User: How can an antibody grip a helical surface where greasy side chains lie beside acidic and basic ones? The target is a TetR family transcriptional regulator from Mycolicibacterium porcinum.

Target: MPALGVVEPLPPTLRTAMHGWIGFLDEMMIDRITHRDVDVDILVELAATALATALRTAAALDTSITYPSEAVEALESIASA

Starting antibody Fv: VH: QVQLQQSDAELVKPGASVKISCKASGYSSIIDLMHWAKQKPEQGLEWIGYILSNFQFVKYNEKFKGKATLTADKSSSTAYMQLNSLTSEDSAVYFCKRDIPHHWGQGTTLTVSS VL: DIQMTQSPASLSVSVGETVTITCRASENIHGLLAWYQQKQGKSPQLLVYAADNLADGVPSRFSGSGSGTQYSLKINSLQSEDFGSYYCQHHSLRSSTFGGGTRLEIK

Folding the sequences together gives this model.
Amino acid sequence: MPALGVVEPLPPTLRTAMHGWIGFLDEMMIDRITHRDVDVDILVELAATALATALRTAAALDTSITYPSEAVEALESIASA
Amino acid sequence: QVQLQQSDAELVKPGASVKISCKASGYSSIIDLMHWAKQKPEQGLEWIGYILSNFQFVKYNEKFKGKATLTADKSSSTAYMQLNSLTSEDSAVYFCKRDIPHHWGQGTTLTVSS
Amino acid sequence: DIQMTQSPASLSVSVGETVTITCRASENIHGLLAWYQQKQGKSPQLLVYAADNLADGVPSRFSGSGSGTQYSLKINSLQSEDFGSYYCQHHSLRSSTFGGGTRLEIK
Repeated sequence: MPALGVVEPLPPTLRTAMHGWIGFLDEMMIDRITHRDVDVDILVELAATALATALRTAAALDTSITYPSEAVEALESIASA
Repeated sequence: QVQLQQSDAELVKPGASVKISCKASGYSSIIDLMHWAKQKPEQGLEWIGYILSNFQFVKYNEKFKGKATLTADKSSSTAYMQLNSLTSEDSAVYFCKRDIPHHWGQGTTLTVSS
Repeated sequence: DIQMTQSPASLSVSVGETVTITCRASENIHGLLAWYQQKQGKSPQLLVYAADNLADGVPSRFSGSGSGTQYSLKINSLQSEDFGSYYCQHHSLRSSTFGGGTRLEIK
């Protein structure tokens, strides 16, 4: 199955969103190492919410981006949780 | 218990392809990441890549682009790694690993006949 | 890619001794480093994450330390069950690199 339902190269807005999200996670991990005061459960929720927002926003800004039904279901589960 | 159960050892001929499975049970988050690693006898571990299984997003170690293909089937909670154009350099034990909770599969030994 | 240089490659020691294994990164990895123990024929097991955090169930005789480019795993009062191989790993979602490993043999 293709990654994120697209063939490379990824549309630029989606590529940038995923690159940013990967960086966001690395920086949250570094911040946690430094301060040690945020529970893993909260970090997981921050990560999932940031991803969902990035993906929804990318598709809103670039109508050429479509996601397979599995990814749409995952995005919807974050909103309903 | 959280477990990662990998498919059985494989003996294959050069030039063939193989698909190794890693079935997860227990807890899973929406941002579940499944990593894969290679270990040759008397050599260290090499990171192959990971899949963000709920979104089918894959990141590869550059060395393994074109060699490995990572996929996941959400309905069966199973991740897969396909290895193509096998040579004796691909003979190794292959592991899947999850970060949260931290757990390694038991390993799958691949032997490519010379 | 970040290079991880692990030393020593092997070490023979007696039960009760203290050992230190080191990993040097080619650039600052900001504490994104894990340590693993691997018994022969088994999968790796997490000992330390985030440079100095012991994983659940790991005996307190194990400790991790370091920052920047230099990291260490220390094993105090070595026990017979501690023999095996040890690996460090720089673990980042951009890329990941394992150290070359240290084989710890108990006399």

Model: It has to cover nonpolar surface without stranding charged groups away from water. All structures and changes in binding here are computed, not measured. Numbering runs sequentially along each chain, and each candidate is compared with the template, the best design so far.

User: What about light-chain N53→E? The asparagine only grazes target R36.

Model: It is expected to enhance affinity. The glutamate forms salt bridges with target R32 and R36, probably supplying charge complementarity that a neutral amide cannot. This becomes the template.

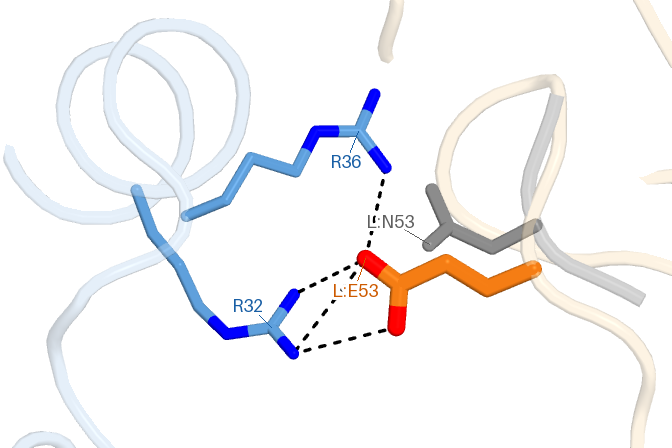
Light-chain N53→E by target R32 and R36, with the old side chain gray, the new orange and target residues blue. These views use one predicted model apiece and draw its polar contacts as dashes; a bond that most other predictions lack is treated as absent in the text.

User: Next are light-chain A50→M, D52→G and S92→Y. These residues respectively touch target I33, pair with R36 and hydrogen-bond to D26.

Model: The set is computed to be unfavorable. Methionine reaches target M29, R32 and I33, and tyrosine rests on D26, but the old salt bridge and hydrogen bond disappear. The extra packing apparently cannot repay them.

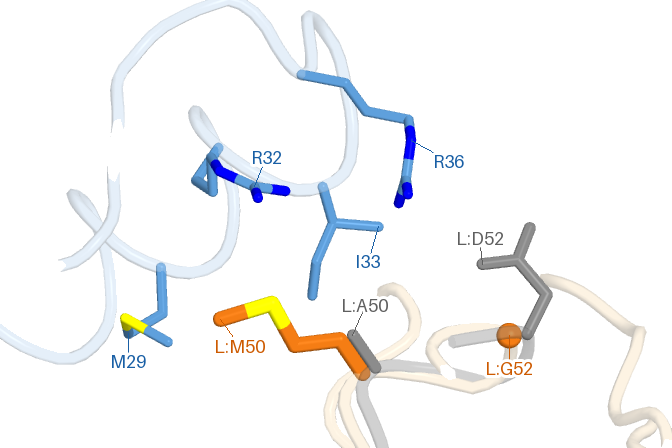
Light-chain A50→M and D52→G near target M29, R32, I33 and R36.

User: And heavy-chain L33→F, where leucine makes no lasting contact?

Model: It is predicted to be tolerated, without gain. The ring meets target W21, I22 and L25, perhaps offset by contacts lost at heavy-chain I30 and I31. The template stays.

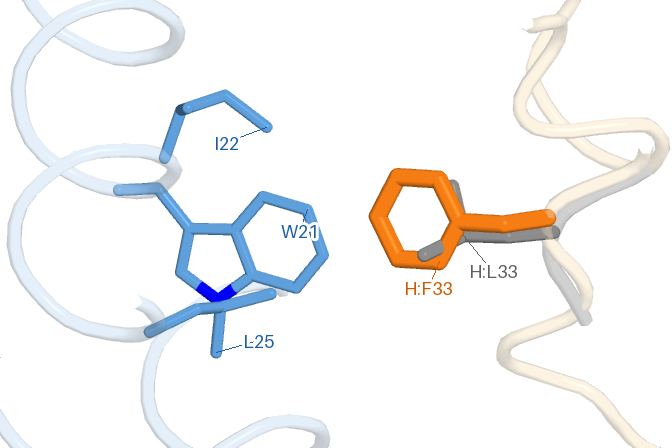
Heavy-chain L33→F beside target W21, I22 and L25.

User: Heavy-chain I31 lies against target V44 and A48. What does I31→L do?

Model: Predicted affinity is essentially unchanged, so it is not kept. Leucine adds target W21 and A47, while heavy-chain F55 lets go of target L4, possibly an even trade.

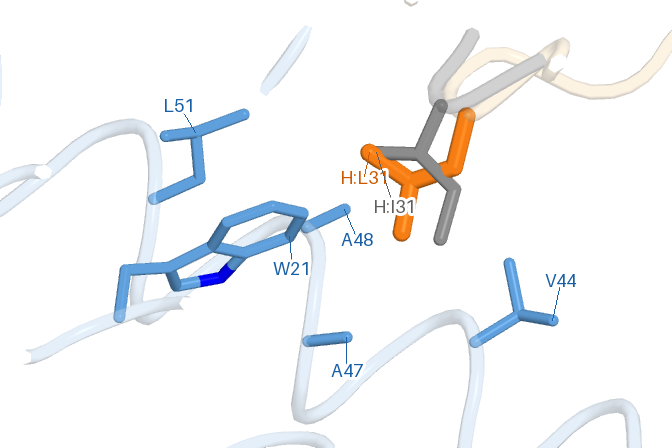
Heavy-chain I31→L among target W21, V44, A47 and A48.

User: Consider heavy-chain L52→K, N54→D and I100→L with light-chain S92→R. L52 touches target W21, N54 skims E70, A71 and A74, I100 skims V44, and S92 bonds to D26.

Model: The calculation finds little difference, and the template stands. The antibody shifts, arginine pairs with target D26 and E27, and aspartate makes a backbone hydrogen bond to L4. Lysine hardly reaches W21, so polar gains may cancel lost packing.

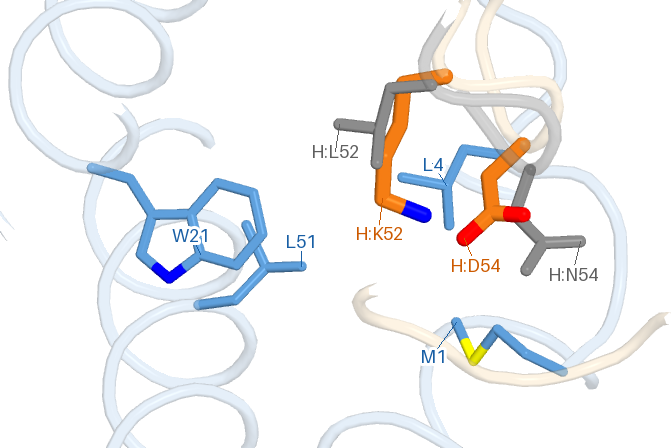
Heavy-chain N54→D and L52→K near target L4, W21 and L51, with the old binder laid onto the new pose.

User: What of heavy-chain I30→L and I31→W with light-chain L93→I? I30 contacts target A74 and I78, I31 contacts V44 and A48, and L93 contacts L25 and, through its backbone, D26.

Model: This is predicted to be severely damaging. Tryptophan meets target W21, A48 and L51, the pose moves, and heavy-chain positions 30 and 55 both leave target A74. The bulky indole may force that move, though no replacement is isolated.

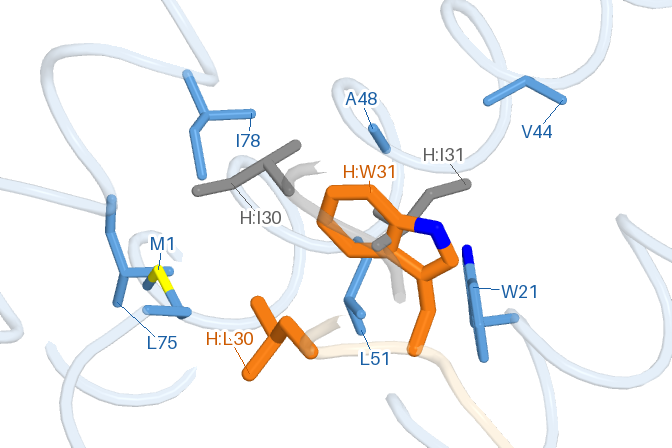
Heavy-chain I31→W and I30→L around target W21, A48, L51 and I78.

User: Then heavy-chain I31→V, Y50→F and F55→Y? I31 sits on target V44 and A48, Y50 brushes I22, and F55 covers L4, L51, L55, A71, A74 and L75.

Model: These are predicted to be tolerated but bring no advance. Valine reaches target W21 and phenylalanine settles on I22, while tyrosine gives up A71, A74 and L75. Gains and losses seem to balance.

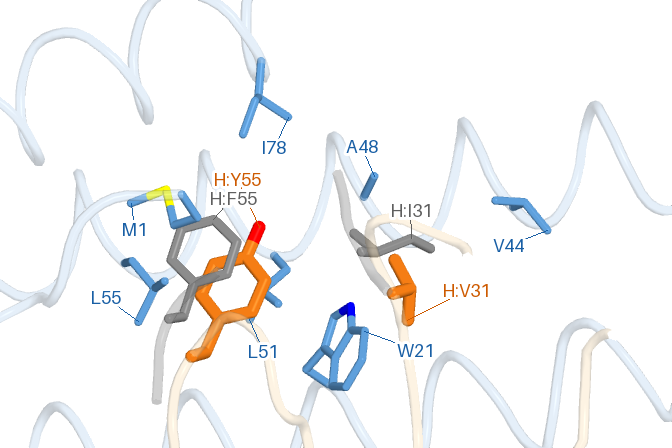
Heavy-chain F55→Y and I31→V near target W21, A48, L51 and L55.

User: How does heavy-chain L52→F fare? The leucine rests on target W21.

Model: It is expected to reduce affinity. The ring adds target M18, but the antibody repositions and heavy-chain F55 loses target L51 and its backbone bond to L4. This spot may be too tight for a ring.

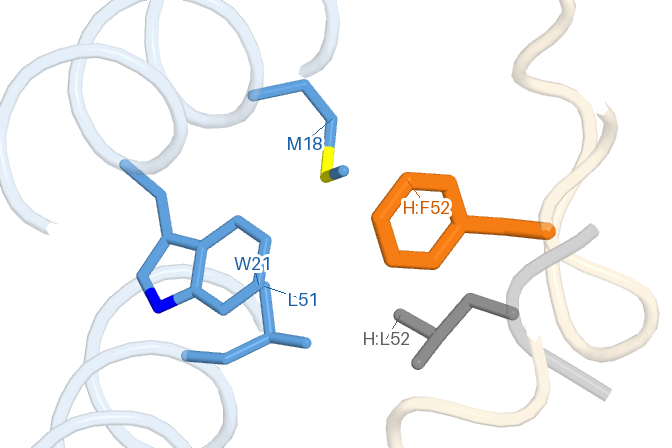
Heavy-chain L52→F by target M18, W21 and L51.

User: Now take heavy-chain I31→L, L33→F and V58→T with light-chain L93→F. I31 touches target V44 and A48, L33 nothing steadily, V58 just A3, and L93 holds L25 and D26.

Model: The combination is favored by the calculation and becomes the template. Heavy-chain L31 and F33 both meet target W21, and light-chain F93 extends to M29 while keeping the backbone bond to D26. Fuller hydrophobic coverage is plausible. The first two replacements were neutral individually, so either they cooperate or the others contribute.

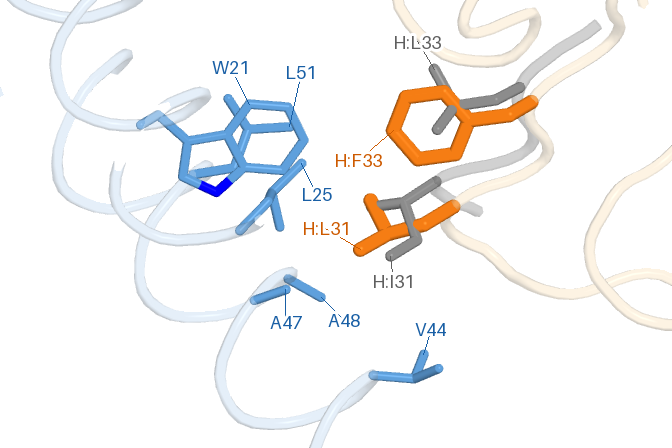
Heavy-chain I31→L and L33→F around target W21, L25, A47 and A48.

User: What follows from heavy-chain Y50→I, N54→I and F57→S with light-chain S92→A? Y50 and N54 make glancing contacts, F57 covers target L4, M18 and I22, and S92 bonds to D26.

Model: They are expected to reduce affinity sharply. None of the new side chains makes firm contact. Uncovering the nonpolar patch beneath heavy-chain F57 is a likely cost, although the blame cannot be apportioned.

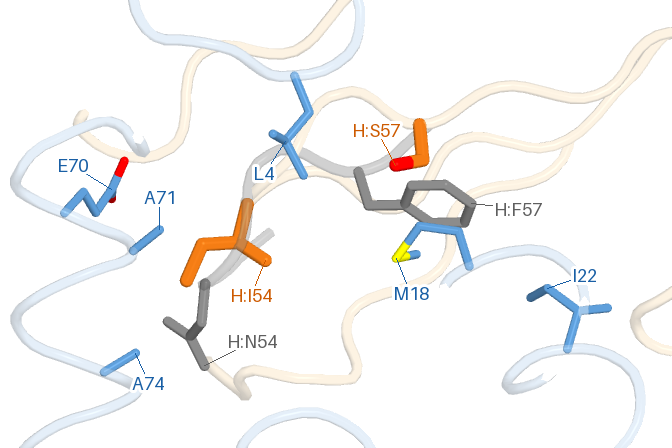
Heavy-chain N54→I and F57→S near target M18, I22 and A74.

User: And heavy-chain L31→M, L52→V and F55→I? L31 touches target W21, A47 and A48, L52 touches W21, and F55 spans L51, L55, A71, A74 and L75.

Model: The calculation disfavors them. Methionine drops target A47, valine falls short of W21, and isoleucine holds only L4 and L51. Packing thins with little compensation, which may explain the result.

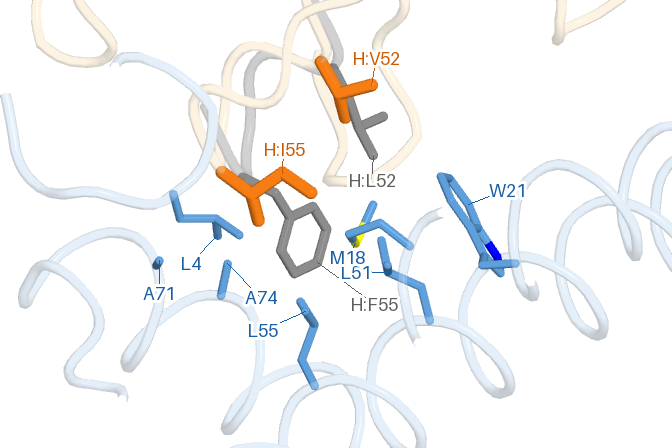
Heavy-chain F55→I and L52→V near target L4, W21, L51 and L55.

User: Light-chain F93 lies on target L25 and M29, its backbone bonded to D26. What about F93→N?

Model: That is computed to be unfavorable. Asparagine retains target L25 and the backbone bond, and adds a hydrogen bond to D26, but loses M29. Nonpolar coverage seems worth more here than a bond competing with water.

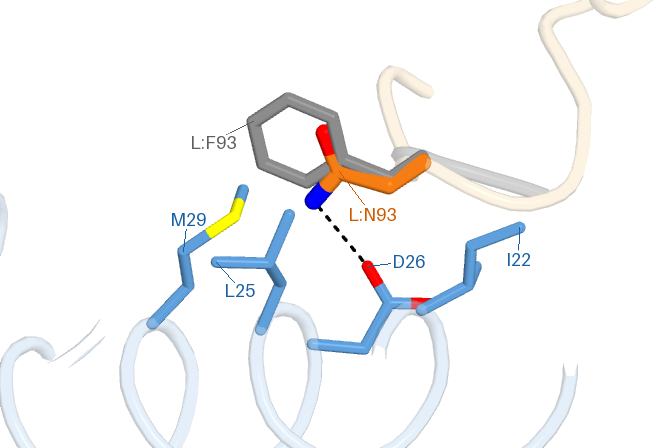
Light-chain F93→N beside target L25, D26 and M29.

User: Next come heavy-chain F55→V and light-chain H91→D and S92→A. F55 still spans target L51 through L75, H91 grazes M29, and S92 bonds to D26.

Model: Together they are predicted to be advantageous, giving a new template. The antibody reseats, placing valine on target L14, M18 and L55, and heavy-chain I30 on A48, L51 and A52. Neither new light-chain residue makes firm contact. The altered pose may fit better, but no single replacement can take the credit.

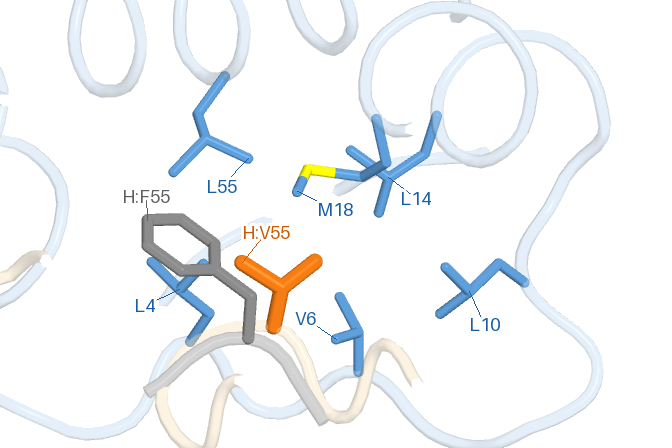
Heavy-chain F55→V by target L14, M18 and L55, with the old binder laid onto the new pose.

User: What about heavy-chain Q56→M and T58→L with light-chain F93→G and R94→Y? Q56 and T58 skim target E8, F93 covers I22 and L25, and R94 pairs with D26 and E27.

Model: These are computed to be highly unfavorable. Methionine finds target G5 and the backbone bonds to D26 survive, but glycine offers no packing and tyrosine no positive charge. Those losses probably dominate.

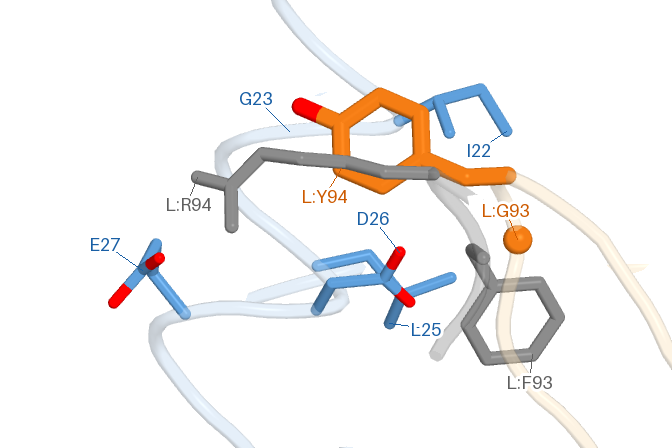
Light-chain R94→Y and F93→G near target I22, L25, D26 and E27.

User: And heavy-chain I30→F and Y50→K with light-chain L32→M? Heavy-chain I30 contacts target A48, L51, A52 and I78, Y50 contacts target I22, and L32 contacts target I30.

Model: The set is predicted to be damaging. Phenylalanine adds target M1, L55 and L75, and methionine keeps its partner. However, lysine abandons target I22 and light-chain R94 loses E27, which may outweigh the broader packing.

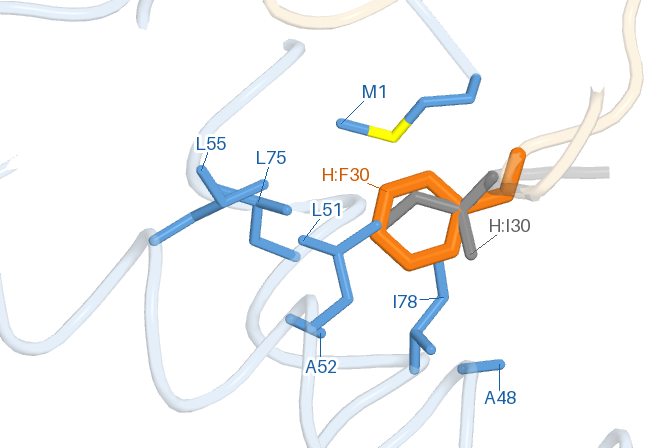
Heavy-chain I30→F among target A48, L51, A52, L55 and L75.

User: What does light-chain L32→M do alone, starting from that contact with target I30?

Model: It is predicted to be tolerated, and the template holds. Methionine also reaches target D26 and M29, to no evident benefit. This suggests the previous penalty came from the heavy-chain replacements.

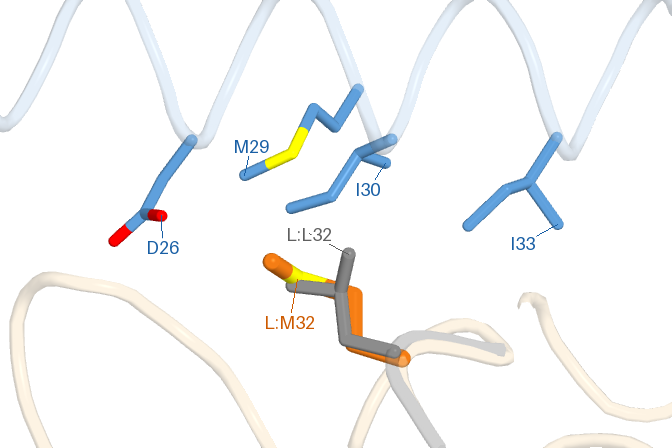
Light-chain L32→M near target D26, M29 and I30.

User: Consider heavy-chain L31→D, T58→L and I100→V with light-chain R94→G. L31 sits among target W21, V44, A47 and A48, T58 grazes E8, I100 touches V44, and R94 pairs with D26 and E27.

Model: This is strongly disfavored by the calculation. No reliable pose emerges, so new contacts are unknown. Putting a carboxylate in a greasy pocket and removing the arginine could both be costly.

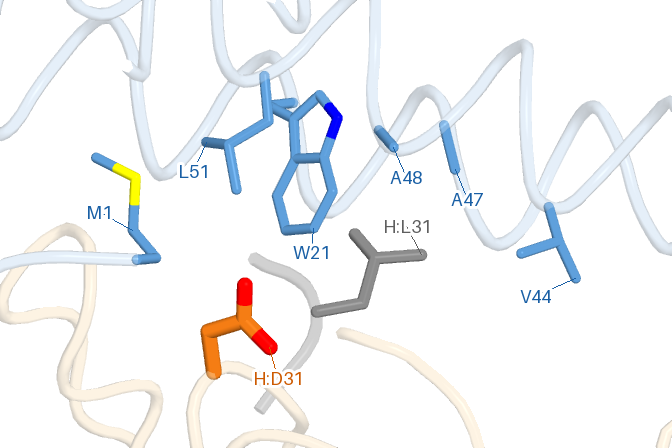
Heavy-chain L31→D near target W21, V44, A47 and A48, with the variant laid onto the earlier design's pose.

User: Which design comes out best, and what does this target want?

Model: The best carries heavy-chain I31→L, L33→F, F55→V and V58→T with light-chain N53→E, H91→D, S92→A and L93→F. Its interface is confidently modelled, and it is expected to bind far better than the start.

Final design: VH: QVQLQQSDAELVKPGASVKISCKASGYSSILDFMHWAKQKPEQGLEWIGYILSNVQFTKYNEKFKGKATLTADKSSSTAYMQLNSLTSEDSAVYFCKRDIPHHWGQGTTLTVSS VL: DIQMTQSPASLSVSVGETVTITCRASENIHGLLAWYQQKQGKSPQLLVYAADELADGVPSRFSGSGSGTQYSLKINSLQSEDFGSYYCQHDAFRSSTFGGGTRLEIK

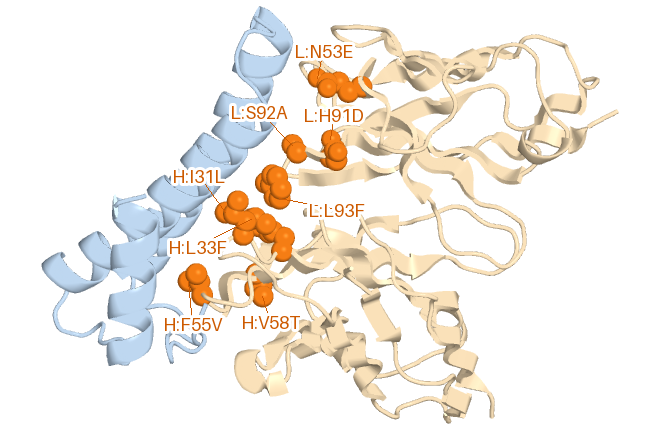
The final complex, with the target pale blue, the binder pale orange and side chains that differ from the start as orange spheres.

The predictions favor a hydrophobic center with matched charges beside it. Medium aliphatic residues at heavy-chain 30, 31, 52 and 55 cover target M18, W21, A48, L51 and L55. Aromatic rings at heavy-chain 33, 50 and 57 and light-chain 93 gather around target I22 and its nonpolar neighbors. Acidic light-chain D52 and E53 face target R36 and R32, while light-chain R94 answers D26 and E27.

They disfavor a ring at heavy-chain 52 and asparagine at light-chain 93. With less certainty, since these came in combinations, they argue against tryptophan or aspartate at heavy-chain 31, serine at heavy-chain 57, and removing the charge at light-chain 52 or 94. Added contacts seem to help only when the surrounding fit survives.